# A nanobody against a Nocardia DUF190 protein

The starting design is a nanobody that meets its target, a DUF190 domain-containing protein from Nocardia, with all three CDR loops.

Starting design: QLQLVESGGGLVQPGGSLRLSCEASGFSFGFSDMYWYRQAPGKQRELVAFIIPGGGSWYADSVKGRFTISRDNAKNTVYLQMNSLRPEDTAIYYCAKDNVSSPGDDDYWGKGTPVTVSS

Target: MSEGPADPVVRIMTEADAWQPDPRWRSAARLTVLLGEDDHWRRRPRYHEIVRRARDAGLAGASVWRGMEGYGVSSRIHTTRLLDLAENLPVMVMIIDDADRLREFVSGNAELFDIGTVALSPVQVWSGGAGSRR

Structure prediction before any mutation:
């Protein structure tokens, strides 16, 4: 029987992806949201609402990065160069946490993720090497 | 509400076998690392084995070759098959889930299942 029919479309890593379990590292995920800085949810920037809800949900943290150039649904290039219009620059929201917490966060706030690009990727998070000691 | 419920412990003679089970609920089990720890009286809790979502597993040297961790994501259950048991395996065995947001103190633990290996 196949595992997880309710899972989002995420390609399963093959044996060639060969991460060997090590108690100093823990499996986690990275949520990456690409959108424009002028994209809004009601009265505030959408990236800010994502950060606020992530904090309220107790996620490990959220960071917003502003890009110098990019394009989205309009296919218009947005750039910080002085000769070009520097509005609606690309932003990236990044959150690293347990995969189940990030999946629940996206599904429970689906209205925030109906624009832009939303990606979830596996990561290993350093746990300090002090996990199990005798 | 997140819960981990261990079962399968008991009294067994040296050389015997036991299969521990841990039923999980309240989280996306199939995407989580799952851990077995044990704690003998007067000793610190130690990591025995863990299994990642993809099925790769890690074992402490003291149990390698004798214990096997596995998971059944359809049943939200992780198992520890313990073979060739020795008196030094006597401990309370705990199933655990780690929490990236609150490492250490906020890990979720079951209540444990006691295993005694003696003649």
């Amino acid at each position: 029987m196949s595992e997880g029919p309710a899972d989002p479309v995420v390609r399963i890593m093959t044996e060639a992806d060969a991460w060997q379990p090590d108690p100093r590292w823990r499996s986690a995920a990275r949520l990456t949201v690409l959108l424009g800085e002028d994209d809004h949810w009601r009265r505030r920037p959408r990236y800010h609402e994502i950060v606020r809800r992530a904090r309220d949900a107790g996620l490990a943290g959220a960071s917003v990065w502003r890009g110098m150039e990019g394009y989205g649904v309009s296919s218009r290039i947005h750039t910080t160069r002085l000769l070009d219009l520097a509005e609606n620059l690309p932003v990236m929201v990044m959150i690293i946490d347990d995969a189940d917490r990030l999946r629940e966060f996206v599904s429970g706030n689906a209205e925030l993720f109906d624009i832009g690009t939303v990606a979830l990727s596996p990561v290993q998070v350093w746990s300090g090497g002090a996990g199990s000691r005798r | 509400q997140l819960q981990l419920v261990e079962s399968g412990g008991g009294l067994v003679q040296p050389g015997g076998s036991l299969r521990l089970s841990c039923e999980a609920s309240g989280f996306s089990f199939g995407f989580s690392d799952m851990y077995w720890y044990r704690q003998a009286p007067g000793k610190q809790r130690e990591l025995v084995a863990f299994i990642i979502p993809g099925g790769g597993s890690w074992y402490a040297d003291s149990v390698k070759g004798r214990f096997t961790i596995s998971r059944d994501n359809a049943k939200n259950t992780v198992y520890l098959q313990m073979n060739s048991l020795r008196p030094e395996d006597t401990a309370i065995y705990y199933c655990a889930k780690d929490n990236v947001s609150s490492p250490g103190d906020d890990d979720y633990w079951g209540k444990g299942t006691p295993v005694t290996v003696s003649s």

Numbering runs sequentially along each chain and follows no antibody scheme. All structures and outcomes here are computed predictions, untested in the laboratory.

In CDR1, S28 and F31 lie against a target helix carrying A99, D100 and R103, while binder D33 hydrogen-bonds to target S27 on a strand. In CDR2, F50, I52 and W58 cover the target's P21–P23 loop, and binder P53 rests on target S27. CDR3 supplies salt bridges, from binder K97 to target D98 and from binder D98 to target R26, and its V100 and S101 sit by target D97.

Each design is compared with the template, meaning the best design so far.

## Design 1

Problem: Plainly, does K97→S in CDR3 help or harm binding?

Solution: It harms predicted binding. The lysine forms a salt bridge with target D98, and with serine the binder cannot be placed reliably. Serine is short and uncharged, so the mutation probably removes an attraction that steadies the starting design. The template is unchanged.

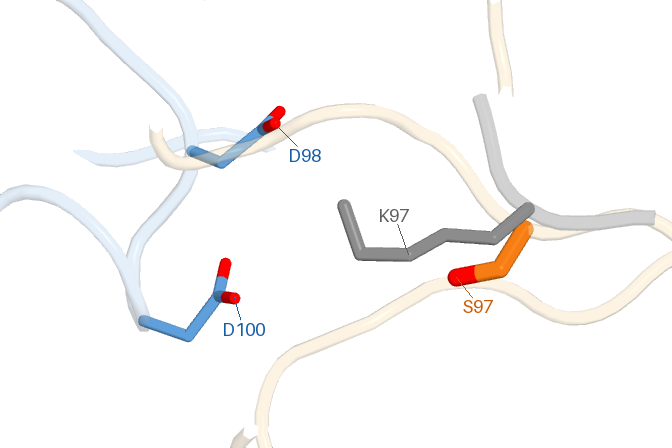
K97→S with the variant laid onto the earlier pose, showing the old side chain in gray, the new one in orange and target D98 and D100 in blue. The close-ups each come from a single predicted structure, whose polar contacts are dashed; only those that persist from model to model count as bonds in the text.

## Design 2

Problem: Is the binder improved by P53→A in CDR2?

Solution: It appears not; predicted binding worsens. Proline rests against target S27, whereas the alanine design has no dependable fit. Proline's ring restricts the backbone, so it may hold CDR2 in shape as well as supply a contact. The template keeps P53.

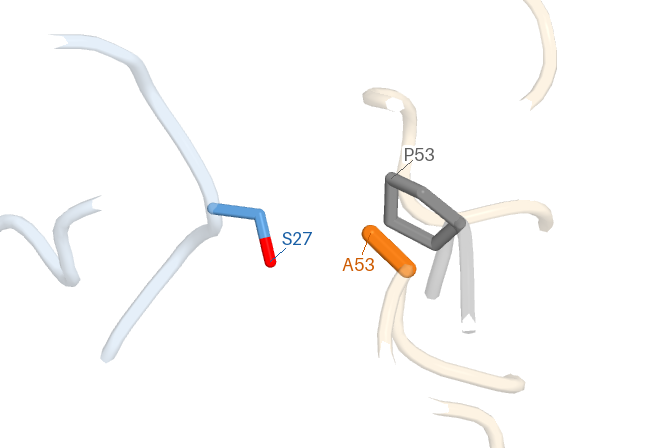
P53→A beside target S27.

## Design 3

Problem: What is the likely effect of Y35→N in CDR1?

Solution: A gain in binding is predicted. Tyrosine only grazes target R26, and asparagine makes no lasting contact here. However, binder D107 gains a salt bridge with that arginine, suggesting that removing the bulky ring lets the charges approach. This design becomes the template.

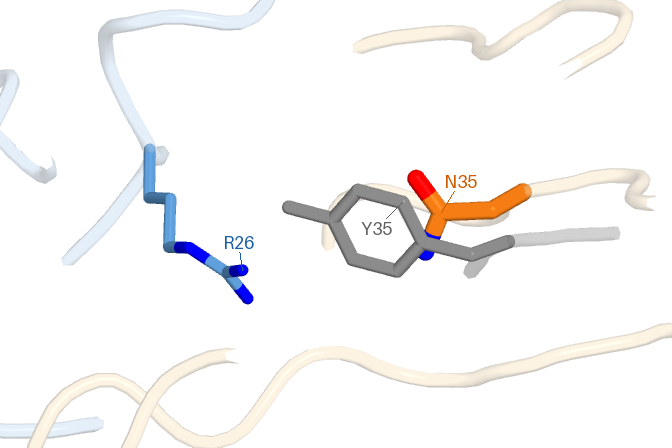
Y35→N near target R26.

## Design 4

Problem: Does F31→W in CDR1 help or harm binding?

Solution: It helps, according to the prediction. Phenylalanine touches A99 and R103 on the target helix. Tryptophan keeps both and extends to target A29, L120, S121 and P122 on the nearby strands. Its larger ring system seems to bury more of this largely nonpolar patch. W31 is carried forward.

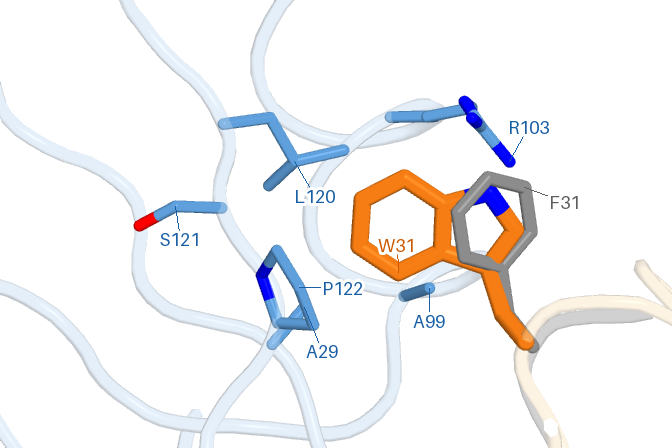
F31→W among target A29, A99, R103, L120, S121 and P122.

## Design 5

Problem: Is the binder improved by G56→W in CDR2?

Solution: It appears not; predicted binding worsens sharply. Glycine just brushes target P21, and with tryptophan no convincing arrangement of the complex emerges. A large, rigid side chain may crowd the target loop. The template keeps G56.

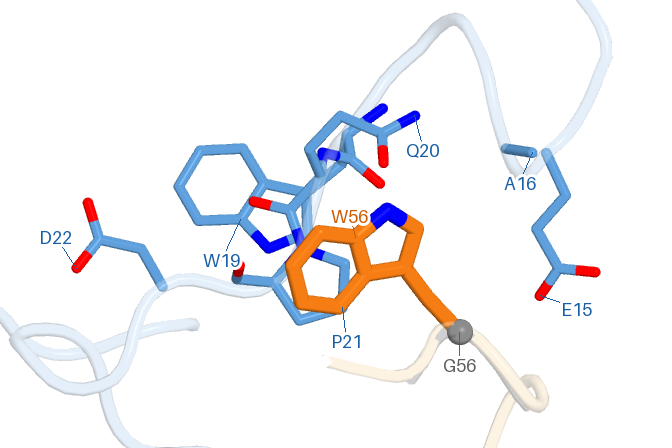
G56→W, with the variant laid onto the earlier pose, near target E15, A16 and W19–D22.

## Design 6

Problem: What is the likely effect of G56→E?

Solution: Likely no real change in predicted binding. Glutamate lies against target P21, which glycine hardly reaches, but proline offers its charge no partner. The position evidently accepts a flexible side chain, so tryptophan's problem is more plausibly bulk than the loss of glycine. The template stands.

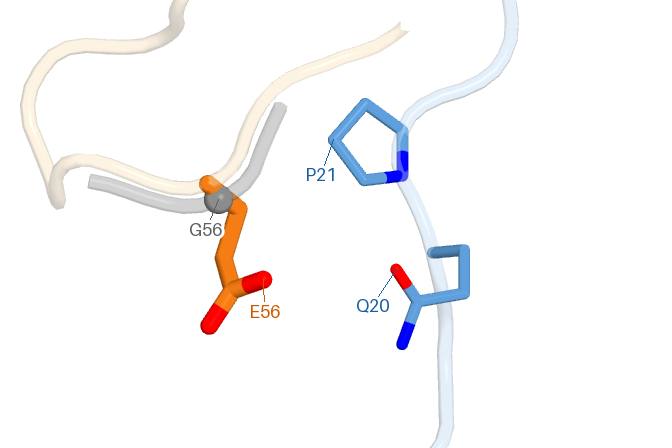
G56→E beside target Q20 and P21.

## Design 7

Problem: Does V100→A in CDR3 help or harm binding?

Solution: Neither, really, as modelled. Valine touches target A28, D97 and D98, while the smaller alanine reaches only A28. Nonpolar contact with the charged aspartates apparently contributes little. V100 stays.

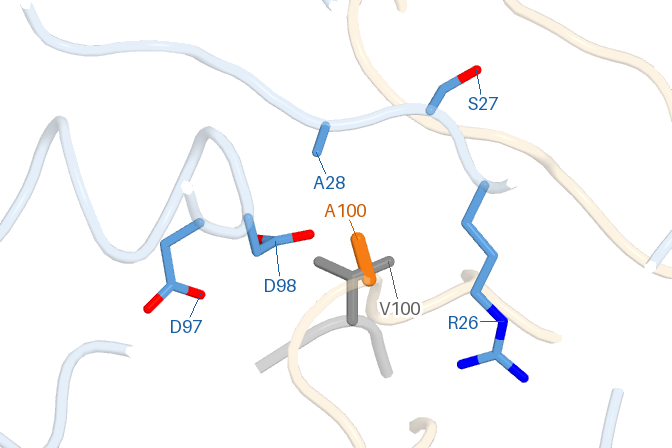
V100→A with target R26, S27, A28, D97 and D98.

## Design 8

Problem: Is the binder improved by I52→L in CDR2?

Solution: It appears not; predicted binding is about the same. Leucine retains isoleucine's contact with target P21 and adds target W19. These equally sized hydrophobic side chains differ in branching, and either seems to cover the proline adequately. The template keeps I52.

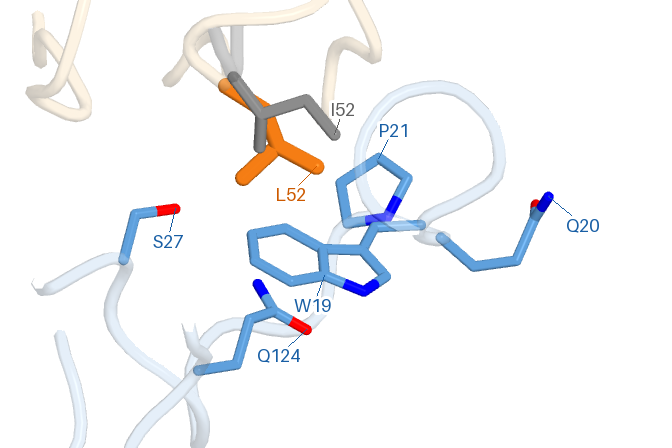
I52→L with target W19, Q20, P21, S27 and Q124.

## Design 9

Problem: What is the likely effect of P103→K in CDR3?

Solution: No real change in binding is expected. Proline skims target A130 and G131, and lysine instead skims target G58, so the position looks peripheral. Elsewhere, binder D33 settles against target R133 without evident benefit. The mutation is not kept.

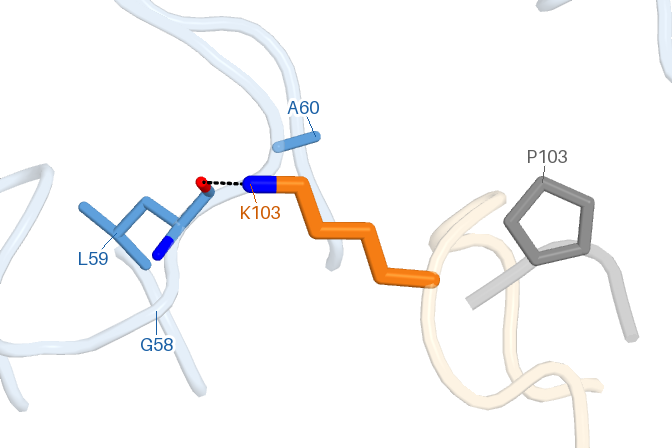
P103→K, with the old binder laid onto the new pose, near target G58, L59 and A60.

## Design 10

Problem: Plainly, does S32→Y in CDR1 help or harm binding?

Solution: It helps predicted binding. Serine has no stable contact. Tyrosine lies along target D98, A99 and D100 and hydrogen-bonds to both the backbone and side chain of D100. A ring tipped with a hydroxyl seems well suited to the start of this helix, offering both surface and a polar partner.

The surroundings shift too. Binder V100 and S101 gain backbone hydrogen bonds to target D98, and binder D33 presses against target R133. Binder K97 loses its salt bridge, and binder S101 loses hydrogen bonds to target D97 and R101. The exchange is favorable overall, and Y32 joins the template.

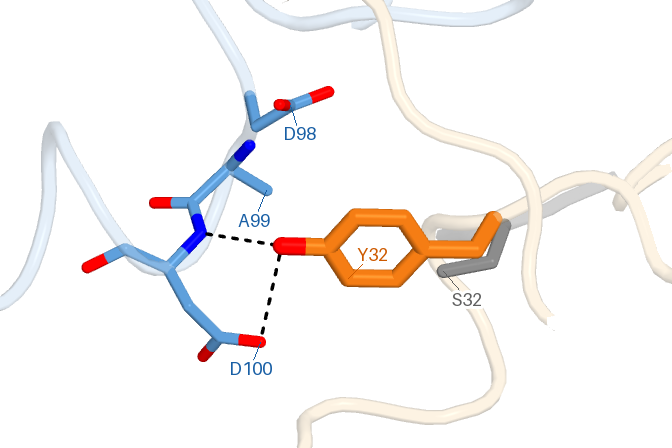
S32→Y beside target D98, A99 and D100.

## Design 11

Problem: Is the binder improved by V100→M in CDR3?

Solution: It appears not; predicted binding holds level. Methionine keeps the backbone hydrogen bond to target D98 and contact with target A28 and D97, trading its packing against D98 for target I96 and V125. Binder D33 and N35 switch from target R133 to R134. Since alanine is also neutral, side-chain size seems to matter little here. V100 remains.

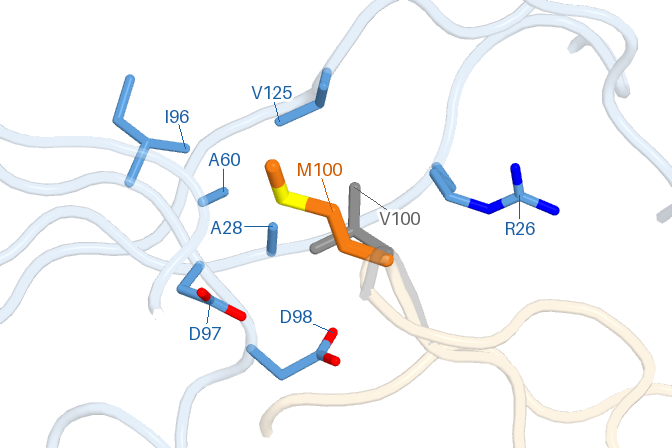
V100→M among target R26, A28, A60, I96, D97, D98 and V125.

## Design 12

Problem: What is the likely effect of S28→L in CDR1?

Solution: Likely no real change in modelled binding. Leucine preserves the backbone hydrogen bond to target D100 but loses the one from serine's hydroxyl. In return it leans on target A99, D100 and R103, which may offset the loss. Binder D33 and N35 again move from target R133 to R134. The template keeps S28.

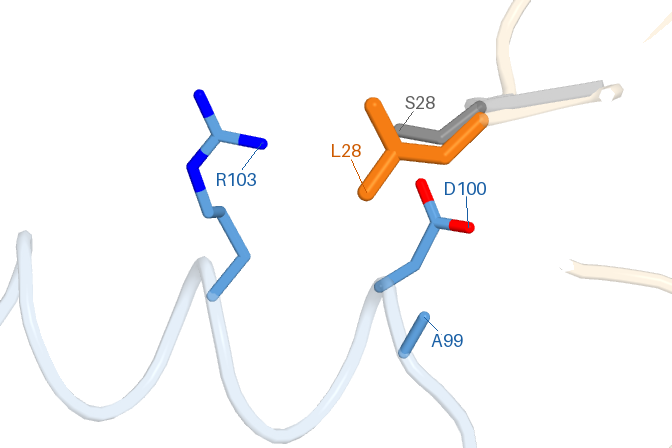
S28→L beside target A99, D100 and R103.

## Design 13

Problem: Does I52→M in CDR2 help or harm binding?

Solution: Neither, really, in the prediction. Methionine covers target P21 as isoleucine does and also reaches target Q124. As with leucine, extending beyond the proline seems to add little. The template is unchanged.

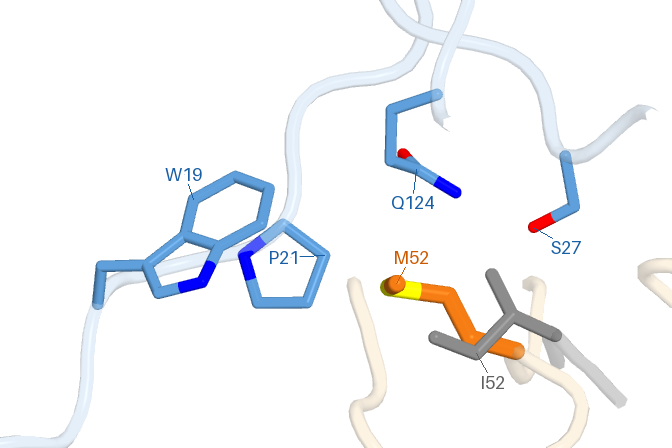
I52→M with target W19, P21, S27 and Q124.

## Design 14

Problem: Is the binder improved by W31→F in CDR1?

Solution: It appears not; predicted binding falls steeply. Phenylalanine touches target A99 and R103 but gives up tryptophan's hold on target A29 and L120–P122. Binder Y32 trades a hydrogen bond to target D100 for one to target D98, and binder D33 shifts from target R133 to R134. This reversal supports the inference that reaching the strands matters. W31 stays.

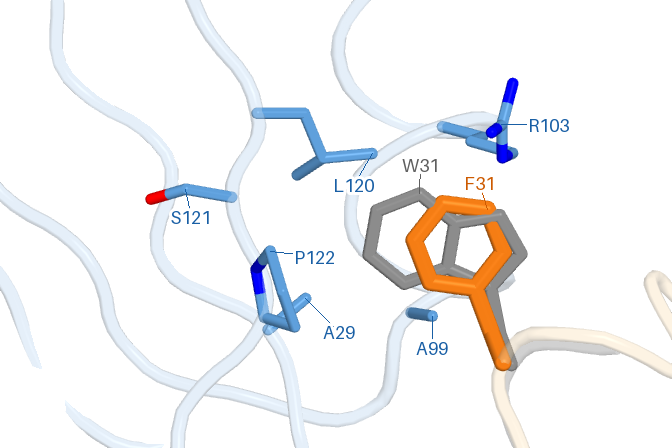
W31→F among target A29, A99, R103, L120, S121 and P122.

## Design 15

Problem: What is the likely effect of N99→W in CDR3?

Solution: A loss in binding is predicted. Asparagine makes only glancing contact with target R26 and D98. With tryptophan, the position gains a backbone hydrogen bond to target R26 and rests on target D98 and R101, but binder Y32 loses a hydrogen bond to target D100. That loss, or the cost of covering charged residues with a large ring, may outweigh the gains. The template keeps N99.

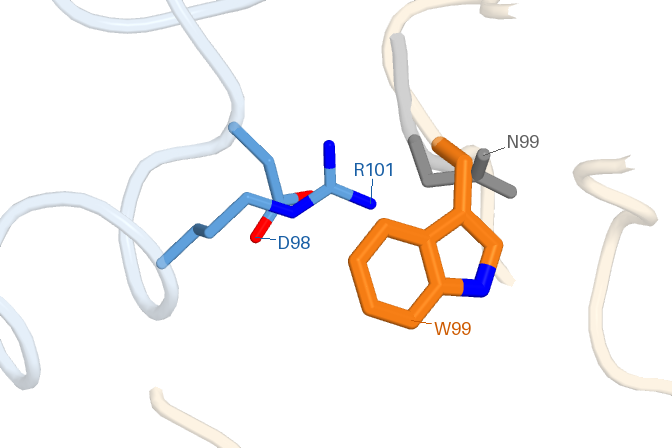
N99→W beside target D98 and R101.

## Design 16

Problem: Does W31→V in CDR1 help or harm binding?

Solution: It harms predicted binding. Of tryptophan's partners, valine retains only target A99, and binder Y32 loses its own contact with that alanine. Like phenylalanine, valine seems unable to span helix and strands. The contacts do not explain why it costs less than phenylalanine. W31 is retained.

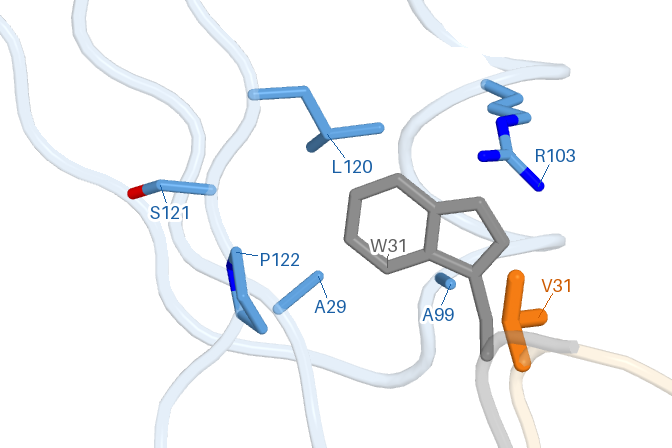
W31→V among target A29, A99, R103, L120, S121 and P122.

## Design 17

Problem: Is the binder improved by D33→Q in CDR1?

Solution: It appears not; predicted binding becomes far worse. Aspartate hydrogen-bonds to the backbone and side chain of target S27 and forms a salt bridge with target R133. With glutamine, the binder's placement is uncertain. A longer, neutral side chain probably cannot reproduce that network. The template keeps D33.

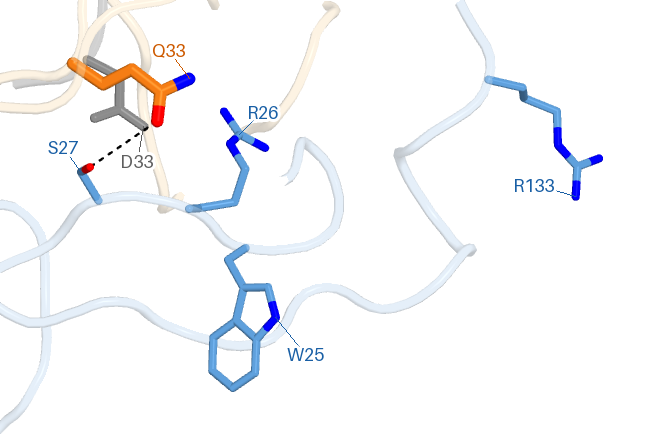
D33→Q with target W25, R26, S27 and R133.

## The resulting design

The best design carries Y35→N/F31→W/S32→Y, all in CDR1. It is predicted to bind far better than the starting design, and its interface is modelled with confidence.

Final design: QLQLVESGGGLVQPGGSLRLSCEASGFSFGWYDMNWYRQAPGKQRELVAFIIPGGGSWYADSVKGRFTISRDNAKNTVYLQMNSLRPEDTAIYYCAKDNVSSPGDDDYWGKGTPVTVSS

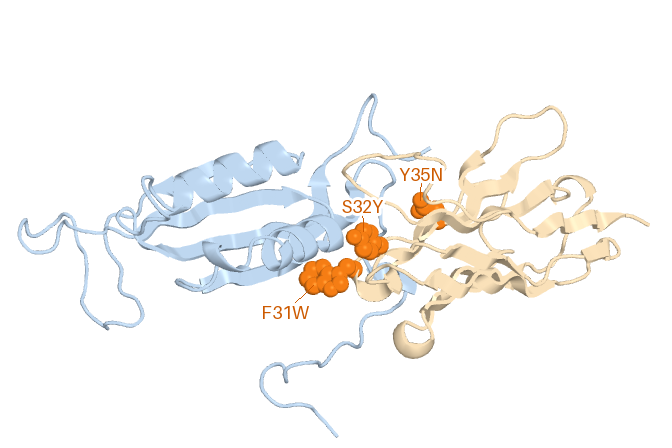
The final complex, with the target in pale blue, the binder in pale orange and the side chains from Y35→N/F31→W/S32→Y as orange spheres.

## What this target wants from a binder

The predictions favor an interface built around CDR1. Tryptophan at binder position 31 spans target A29, A99 and L120–P122, and tyrosine at 32 engages target D98–D100. Aspartate at 33 links target S27 and R133, while the compact, polar asparagine is preferred to tyrosine at 35.

Around this core, binder F50, W58 and a hydrophobic residue at 52 cover the target's P21–P23 loop, with proline favored over alanine at 53. Binder D98 pairs with target R26 and R133, and framework Y37 and L47 meet the target's terminal arginines. Of these supporting positions, only 52 and 53 are tested by mutation. Binder positions 28, 52, 100 and 103 tolerate the substitutions tried without gaining from them.

The predictions argue against shrinking binder W31, replacing D33 with glutamine, or putting tryptophan at 56 or 99. Serine at binder position 97 is also unfavorable in the starting design, although the final design lacks that lysine's salt bridge. Added bulk is favored where it fits the surface around target A99, at binder positions 31 and 32; elsewhere, extra contact alone brings no predicted gain.